Q: The target is a DUF4262 domain-containing protein from Sphingomonadaceae, possibly just one domain of it: MMHSDFENWLCDTVDTVGWAVLSVAPRTDSNDPEEWFSYSIGLTKTFGWPEFICFGLTTETRCHMINDAVEECRRKERAPEAGFRLSEVLNGYDTLLAEGSSIPDSYFGSAEWFARQSNIELPIKRLQLLWPDADGYFPDDNRCAEGVRLEQTPLEKA

The starting nanobody, numbered sequentially along its chain, is: QVQLVESGGGLVQPGGSLRLSCAASGFDFSDYGFSWVRQAPGEGFEWVSSINPRGDRHDGDSAKGRFTTSRDDAKNTLYLQMSNLQPEDTGVYYCATYKEDGNVLTANSWGQGTQVTVSS

Predicted structure:
Amino acid sequence: MMHSDFENWLCDTVDTVGWAVLSVAPRTDSNDPEEWFSYSIGLTKTFGWPEFICFGLTTETRCHMINDAVEECRRKERAPEAGFRLSEVLNGYDTLLAEGSSIPDSYFGSAEWFARQSNIELPIKRLQLLWPDADGYFPDDNRCAEGVRLEQTPLEKA
Amino acid sequence: QVQLVESGGGLVQPGGSLRLSCAASGFDFSDYGFSWVRQAPGEGFEWVSSINPRGDRHDGDSAKGRFTTSRDDAKNTLYLQMSNLQPEDTGVYYCATYKEDGNVLTANSWGQGTQVTVSS
Repeated sequence: MMHSDFENWLCDTVDTVGWAVLSVAPRTDSNDPEEWFSYSIGLTKTFGWPEFICFGLTTETRCHMINDAVEECRRKERAPEAGFRLSEVLNGYDTLLAEGSSIPDSYFGSAEWFARQSNIELPIKRLQLLWPDADGYFPDDNRCAEGVRLEQTPLEKA
Repeated sequence: QVQLVESGGGLVQPGGSLRLSCAASGFDFSDYGFSWVRQAPGEGFEWVSSINPRGDRHDGDSAKGRFTTSRDDAKNTLYLQMSNLQPEDTGVYYCATYKEDGNVLTANSWGQGTQVTVSS
């Protein structure tokens, strides 16, 4: 069976860089880039880590945040887990890795494909990379600004 | 909003030629690469060729020597020049966008496609 150019790119990228970041439109009629989400593929194969997913903000910002979060965990030699605060991801703010097991598997289609090719057990382990409101509160805190919390809720809930 | 519209398909005899177009809007065309893919009746999708933002082309086995992908960034349009068409080239042809930046890939959905039929 022939692999697509994307599948070849994904495998090559994980082999050479260690992980890839994919931004995809949600499976709705919207093509608004602000409604997209971004997630990592390959952290489990390369490091034994959960994959990261991020919602909201711009595509460019989400992808930088995921890459910077991975690099911070690498520099600190700490396997990421829920509750980790990361100070080197957003200028002027902390970010927070949070439990992601409740996020539907449908968000991780390419990561699931990659896991199967790599003999990694499903469902993939994942963490959500959260960003705070202006006062520093994260979406898991009821003091967090409503708009910031809603931007970080999976778009398929609509 | 991002839109991709394929056109230029039609009925052609074996050995004939067609030029497909993909008109793009809603994004900065020059930043993106593009792929042509096709789907024959009752079959899966087959990658035909790709062209990156710098104009470098990568062709699938079915396209080598017969099809030429090009882009006109001033007109926001992708082209597929097809020659020496055969019945096996029959199918719906789609264009798709991608943007690669290091280890990051951003992808958009495909257009609605244009039908190519090669038949005597």

A: Every structure described here, and every gain, loss or tie in binding, is a computational estimate rather than a measurement.

Q: Is G102S/N103I, in the binder's CDR3 loop, predicted to enhance binding?

A: No, predicted binding is reduced. Neither design settles into a reliable pose, so contacts cannot explain the difference. The starting sequence remains the template, the design on which the next changes are made.

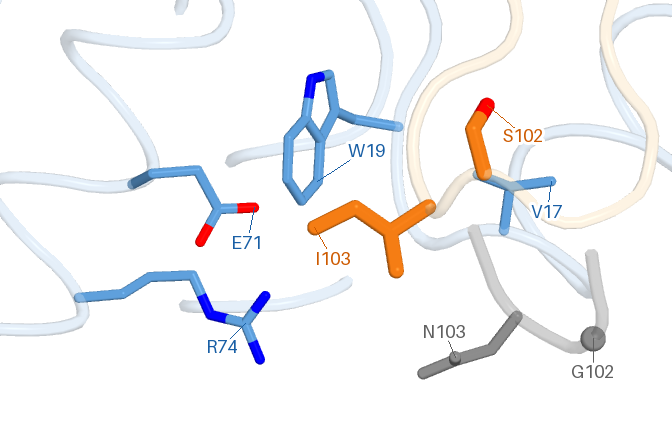
N103I/G102S near target Val17, Trp19, Glu71 and Arg74, with the old binder overlaid on the new pose, old side chains in gray, new ones in orange and target residues in blue. Throughout, dashed lines are the polar contacts of just the one model drawn; the discussion ignores those that don't recur across predictions.

Q: How does predicted binding shift, if at all, with A107E/N108M, further along CDR3?

A: It shifts upward, and this becomes the template. A credible pose emerges, with Glu107 hydrogen-bonding backbone to backbone with Ser23 in a target strand, while Met108 grazes target Ala25 and Trp36. That bond does not use the glutamate side chain, so the pair may help by shaping the loop.

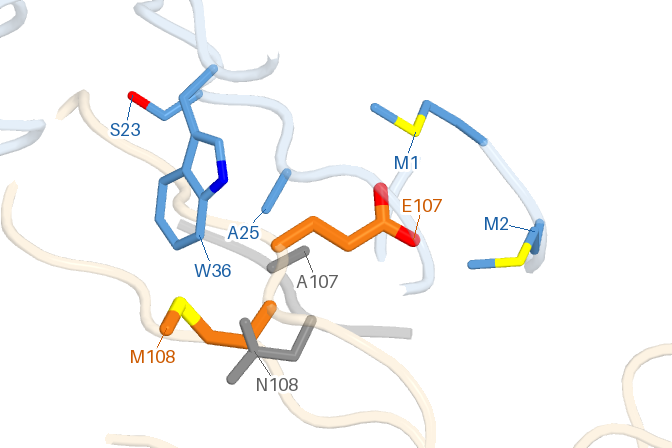
A107E/N108M with target Ser23, Ala25 and Trp36.

Q: Does T106I/S109R, also in CDR3, sacrifice predicted binding strength?

A: No, it is roughly preserved, and the template stays. Thr106 rests against target Ser23 and Thr59, whereas isoleucine keeps only Thr59. Neither serine nor arginine at binder position 109 touches the target consistently, which suggests some tolerance at both sites.

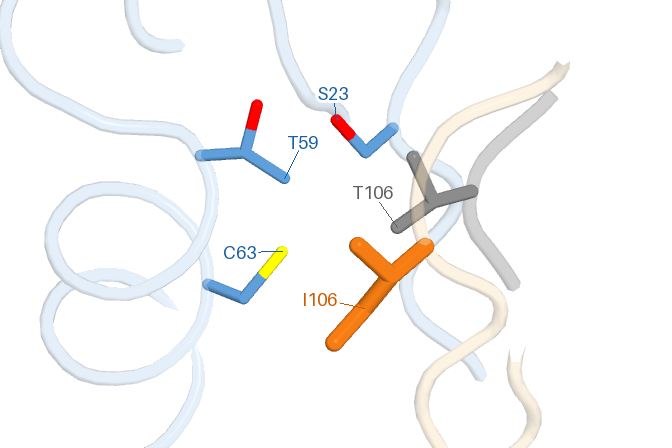
T106I with target Ser23, Thr59 and Cys63.

Q: Does N103L/L105I/T106V in CDR3 enhance binding in the model?

A: No, modelled binding falls sharply, and no dependable pose remains. In the template, Asn103 touches target Val17 and hydrogen-bonds to Asn67 and the Trp19 backbone, while its own backbone pairs with Val21. Binder Leu105 nestles against target Phe6, Trp9 and Leu22 and makes backbone bonds with Val21 and Ser23. Leucine lacks asparagine's polar amide, and isoleucine branches closer to the backbone than leucine, so either change could upset this arrangement. Valine also removes Thr106's hydroxyl.

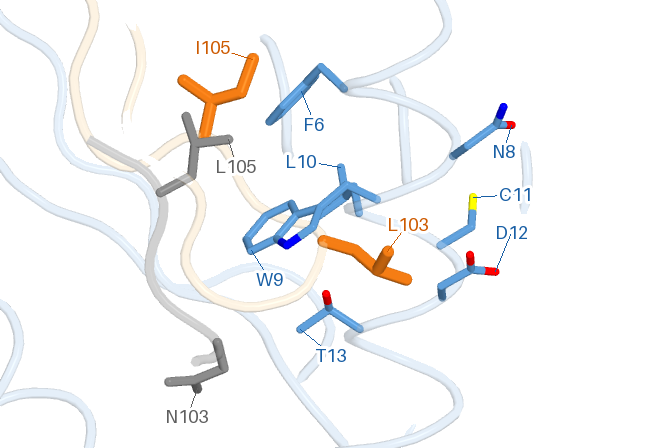
N103L/L105I overlaid on the template's pose, near target Phe6, Trp9 and Thr13.

Q: Which way does predicted binding move with S50E/N103P/S109N, spanning CDR2 and CDR3?

A: Steeply downward, with the pose now uncertain. Binder Ser50 hydrogen-bonds to target Asp5 in the template, and glutamate would bring a like charge to that spot. Proline at 103 has neither the side-chain amide nor a backbone NH to donate. Both are plausible causes, while binder Ser109 has no lasting contact to lose.

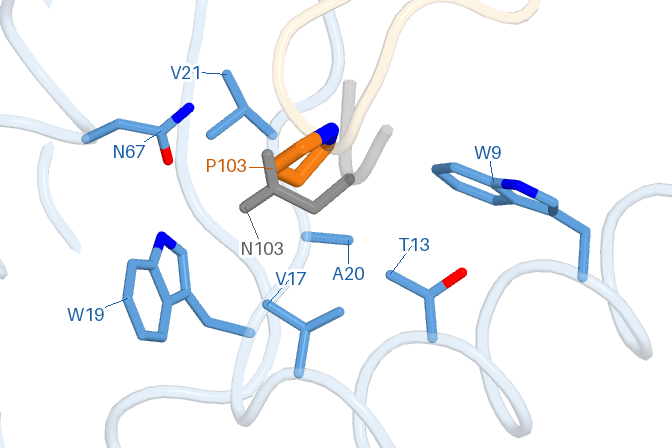
N103P overlaid on the template's pose, with target Val17, Trp19, Val21 and Asn67.

Q: Does S35Y/N103S, in CDR1 and CDR3, cost predicted strength?

A: Yes, a great deal, and the model finds no convincing pose. Serine at 103 is polar but may be too short to bridge target Trp19 and Asn67. Binder Ser35 only brushes target His3, and a tyrosine there could crowd its surroundings.

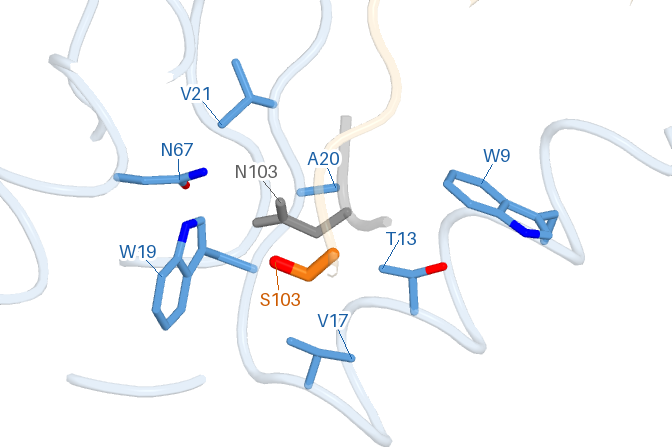
N103S with target Val17, Trp19, Val21 and Asn67.

Q: Is S35I/V104F, in the same two loops, expected to improve binding?

A: No, expected binding is much weaker, without a reliable pose. Binder Val104 sits against target Val21 and Cys63, where a phenyl ring may be too bulky. Position 35 is enlarged again too, so the blame cannot be assigned.

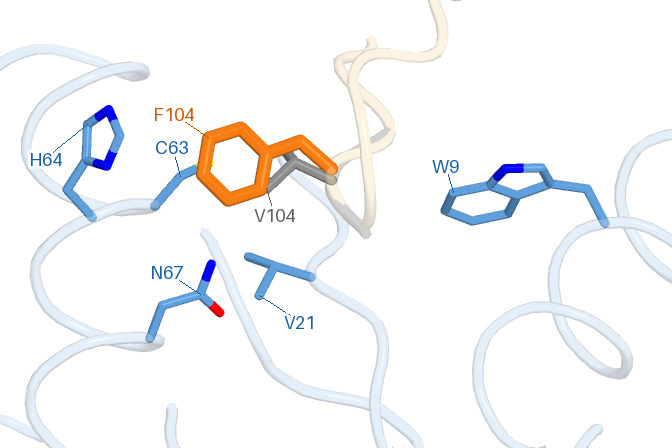
V104F with target Val21, Cys63 and Asn67.

Q: What happens to computed binding with H58K/L105T/S109D, in CDR2 and CDR3?

A: It drops a long way, and the pose becomes unreliable. Threonine offers less nonpolar surface than Leu105 to target Phe6, Trp9 and Leu22. Lysine replaces the His58 ring that lies against target Asp5, and any charge attraction does not rescue the combination. The template is still A107E/N108M.

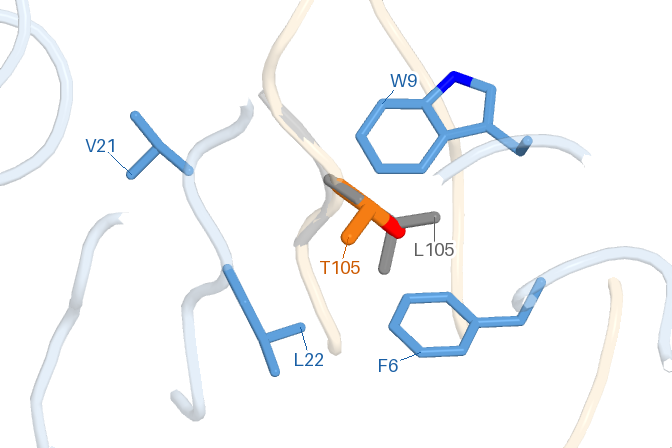
L105T with target Phe6, Trp9, Val21 and Leu22.

Q: Does E100Y/L105F in CDR3 give up any predicted strength?

A: No, it improves, and this is the new template. Tyr100 keeps glutamate's contact with target Trp9 and adds a hydrogen bond to the Phe6 backbone. Phe105 retains all of leucine's partners and backbone bonds, and its ring plausibly suits the aromatic patch. Framework Trp47 of the binder also gains contact with target Met2. The two changes share the credit.

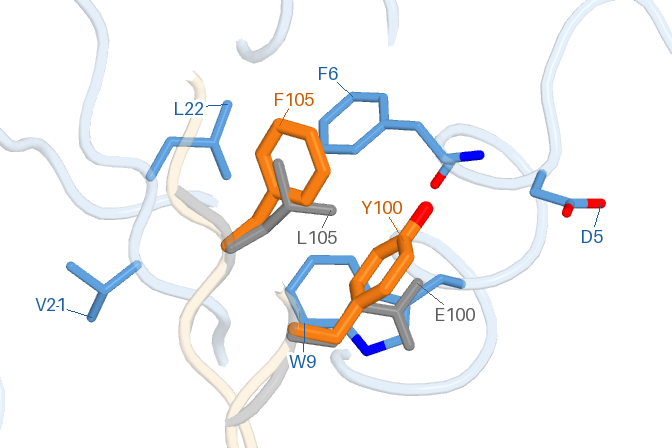
L105F/E100Y with target Phe6, Trp9, Val21 and Leu22.

Q: Does Y100R/V104R/S109V in CDR3 enhance predicted binding?

A: No, it reduces it greatly, leaving no trustworthy pose. Long, charged arginines replace Tyr100 beside target Trp9 and Val104 against target Cys63, probably a poor match for these largely nonpolar contacts. Valine also removes the hydroxyl of Ser109, which in this template hydrogen-bonds to target Asn31.

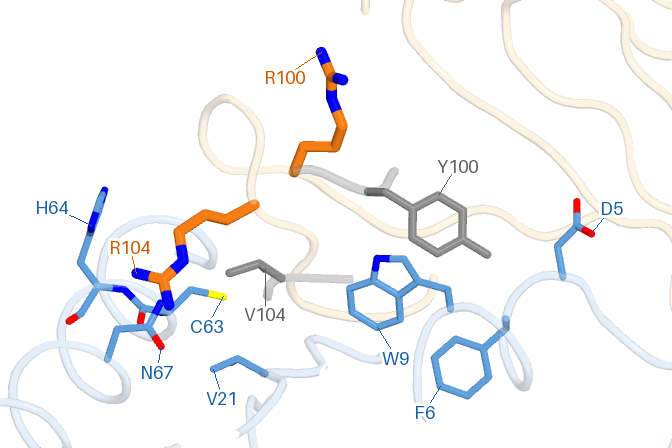
V104R/Y100R overlaid on the template's pose, with target Phe6, Trp9 and Cys63.

Q: How does modelled binding respond to H58R/G102M/N103Y, in CDR2 and CDR3?

A: It shifts far downward, and the pose is unresolved. Tyrosine is unlikely to reproduce Asn103's compact hydrogen-bond network. Binder Gly102 just skims target Trp9 but may give the loop flexibility that methionine lacks. Arginine also replaces His58, which now contacts target Met2 and Asp5.

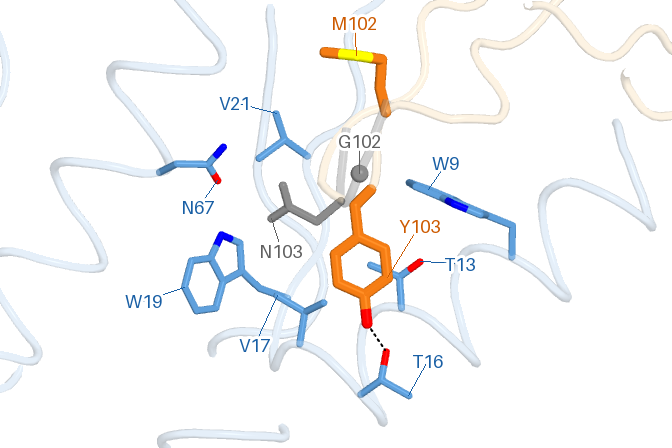
N103Y/G102M with target Trp9, Val17, Trp19 and Asn67.

Q: Does D59L/N103M/F105R, in those same loops, sacrifice predicted strength?

A: Yes, heavily, and no pose is credible. Methionine removes the amide at 103, and arginine would put a charge among target Phe6, Trp9 and Leu22. Binder Asp59 has only glancing contact with target Met1 and Met2, making the CDR3 changes likelier causes.

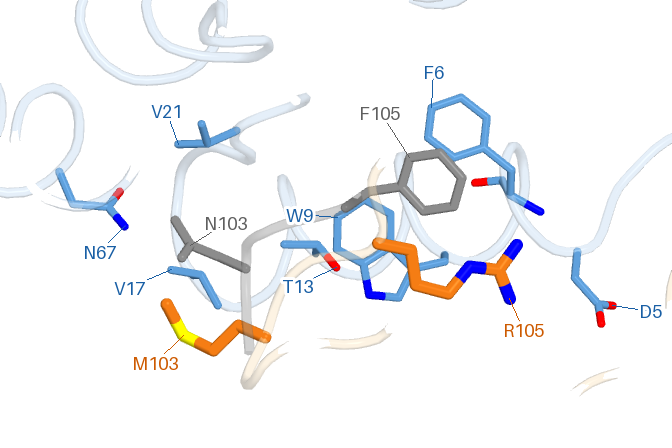
N103M/F105R overlaid on the template's pose, with target Phe6, Trp9, Val17 and Asn67.

Q: Is Y100I/V104I/M108I in CDR3 predicted to strengthen binding?

A: Yes, and it becomes the template. Ile100 still meets target Trp9, though tyrosine's hydrogen bond is gone. Ile104 keeps valine's contact with target Cys63, while Ile108 only grazes target Ala25 and Trp36, where methionine lay against Trp36. The pose shifts, and binder Glu107 gains contact with target Val24 and a hydrogen bond to the Ala25 backbone. The benefit may come from this reseating rather than any single side chain.

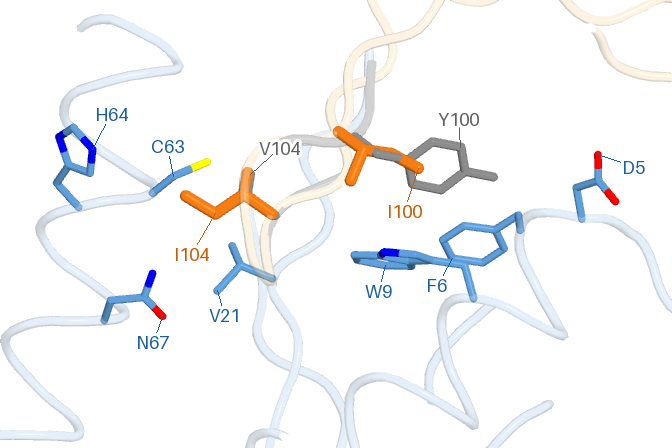
V104I/Y100I with target Phe6, Trp9, Val21 and Cys63.

Q: Does predicted binding shift with Y98W, near the start of CDR3?

A: It shifts upward, and the change is carried forward. Tyr98 has no persistent target contact, whereas tryptophan lies against target His3. The change comes alone, so it earns the credit, probably because its larger ring reaches the target's N-terminal segment.

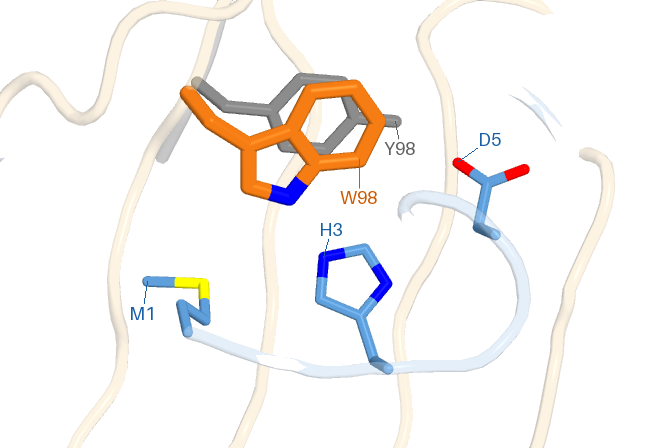
Y98W with target Met1, His3 and Asp5.

Q: Does E107K/I108L in CDR3 cost any computed strength?

A: Yes, it weakens, so the template stays. Lys107 keeps the backbone bond with target Ser23 and bonds backbone to backbone with Ala25, but touches Leu22 instead of Val24. Leu108 meets target Trp36 more fully than isoleucine does. The charge reversal may matter, but these contacts do not clearly explain the loss.

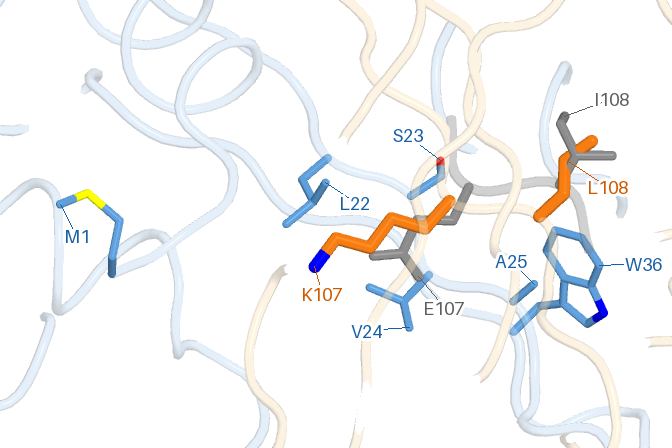
E107K/I108L with target Leu22, Ser23, Val24, Ala25 and Trp36.

Q: Does N103T/F105V in CDR3 enhance binding in the predictions?

A: No, predicted binding is far weaker, with no dependable pose. Threonine probably cannot match Asn103's bonds to target Trp19 and Asn67, and valine would fill less of the Phe6, Trp9 and Leu22 patch than Phe105 does.

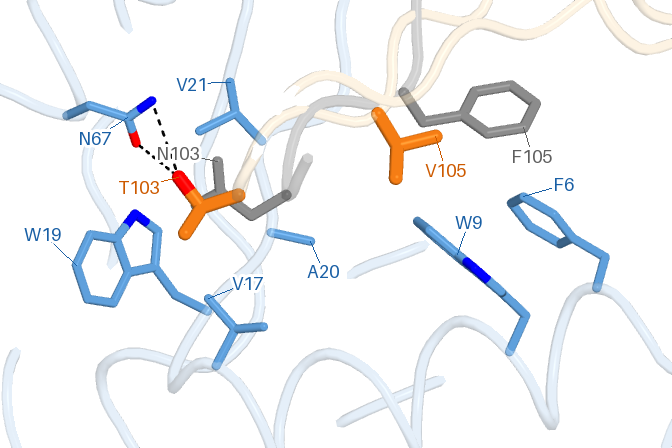
F105V/N103T with target Phe6, Trp9, Val17, Trp19 and Asn67.

Q: Which design comes out best overall?

A: The template made by Y98W, which carries Y98W/E100I/V104I/L105F/A107E/N108I relative to the start. It is predicted to bind far better than the starting nanobody, with a moderately confident interface.

Its sequence is: QVQLVESGGGLVQPGGSLRLSCAASGFDFSDYGFSWVRQAPGEGFEWVSSINPRGDRHDGDSAKGRFTTSRDDAKNTLYLQMSNLQPEDTGVYYCATWKIDGNIFTEISWGQGTQVTVSS

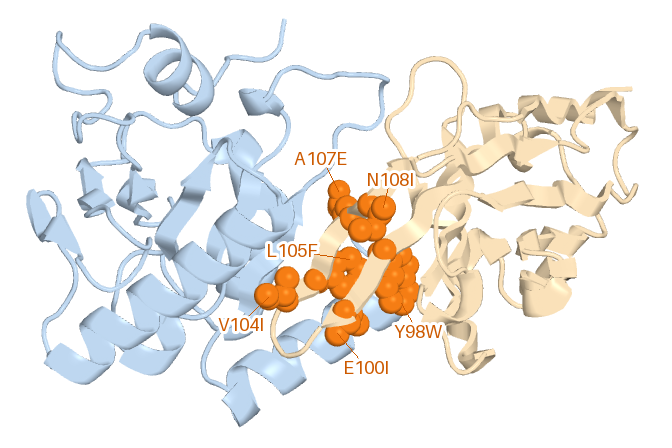
The final complex, with the target in pale blue, the binder in pale orange and side chains that differ from the start as orange spheres.

Q: What does this target want from a binder?

A: The predictions favor a CDR3 that runs along the target's strand, with binder residues 103, 105 and 107 making backbone bonds to Val21, Ser23 and Ala25. They favor asparagine at 103, whose amide links target Trp19 and Asn67, and phenylalanine or leucine at 105, against target Phe6, Trp9 and Leu22. Valine or isoleucine suits 104 beside target Cys63. The best design also has isoleucine at 100 on target Trp9, threonine at 106 on Ser23 and glutamate at 107 on Val24.

Tryptophan is favored at binder position 98, against target His3. Around it, binder Trp47, Ser50, His58 and Trp110 hold the target's N-terminal residues, while binder Phe45 and Trp110 meet target Arg27.

The predictions argue against replacing Asn103, putting charged or beta-branched residues at 105, using phenylalanine or arginine at 104, and enlarging Ser35. Those changes all come in combinations, so the warnings are inferences, best supported at 103 and 105, where losses recur with different partners.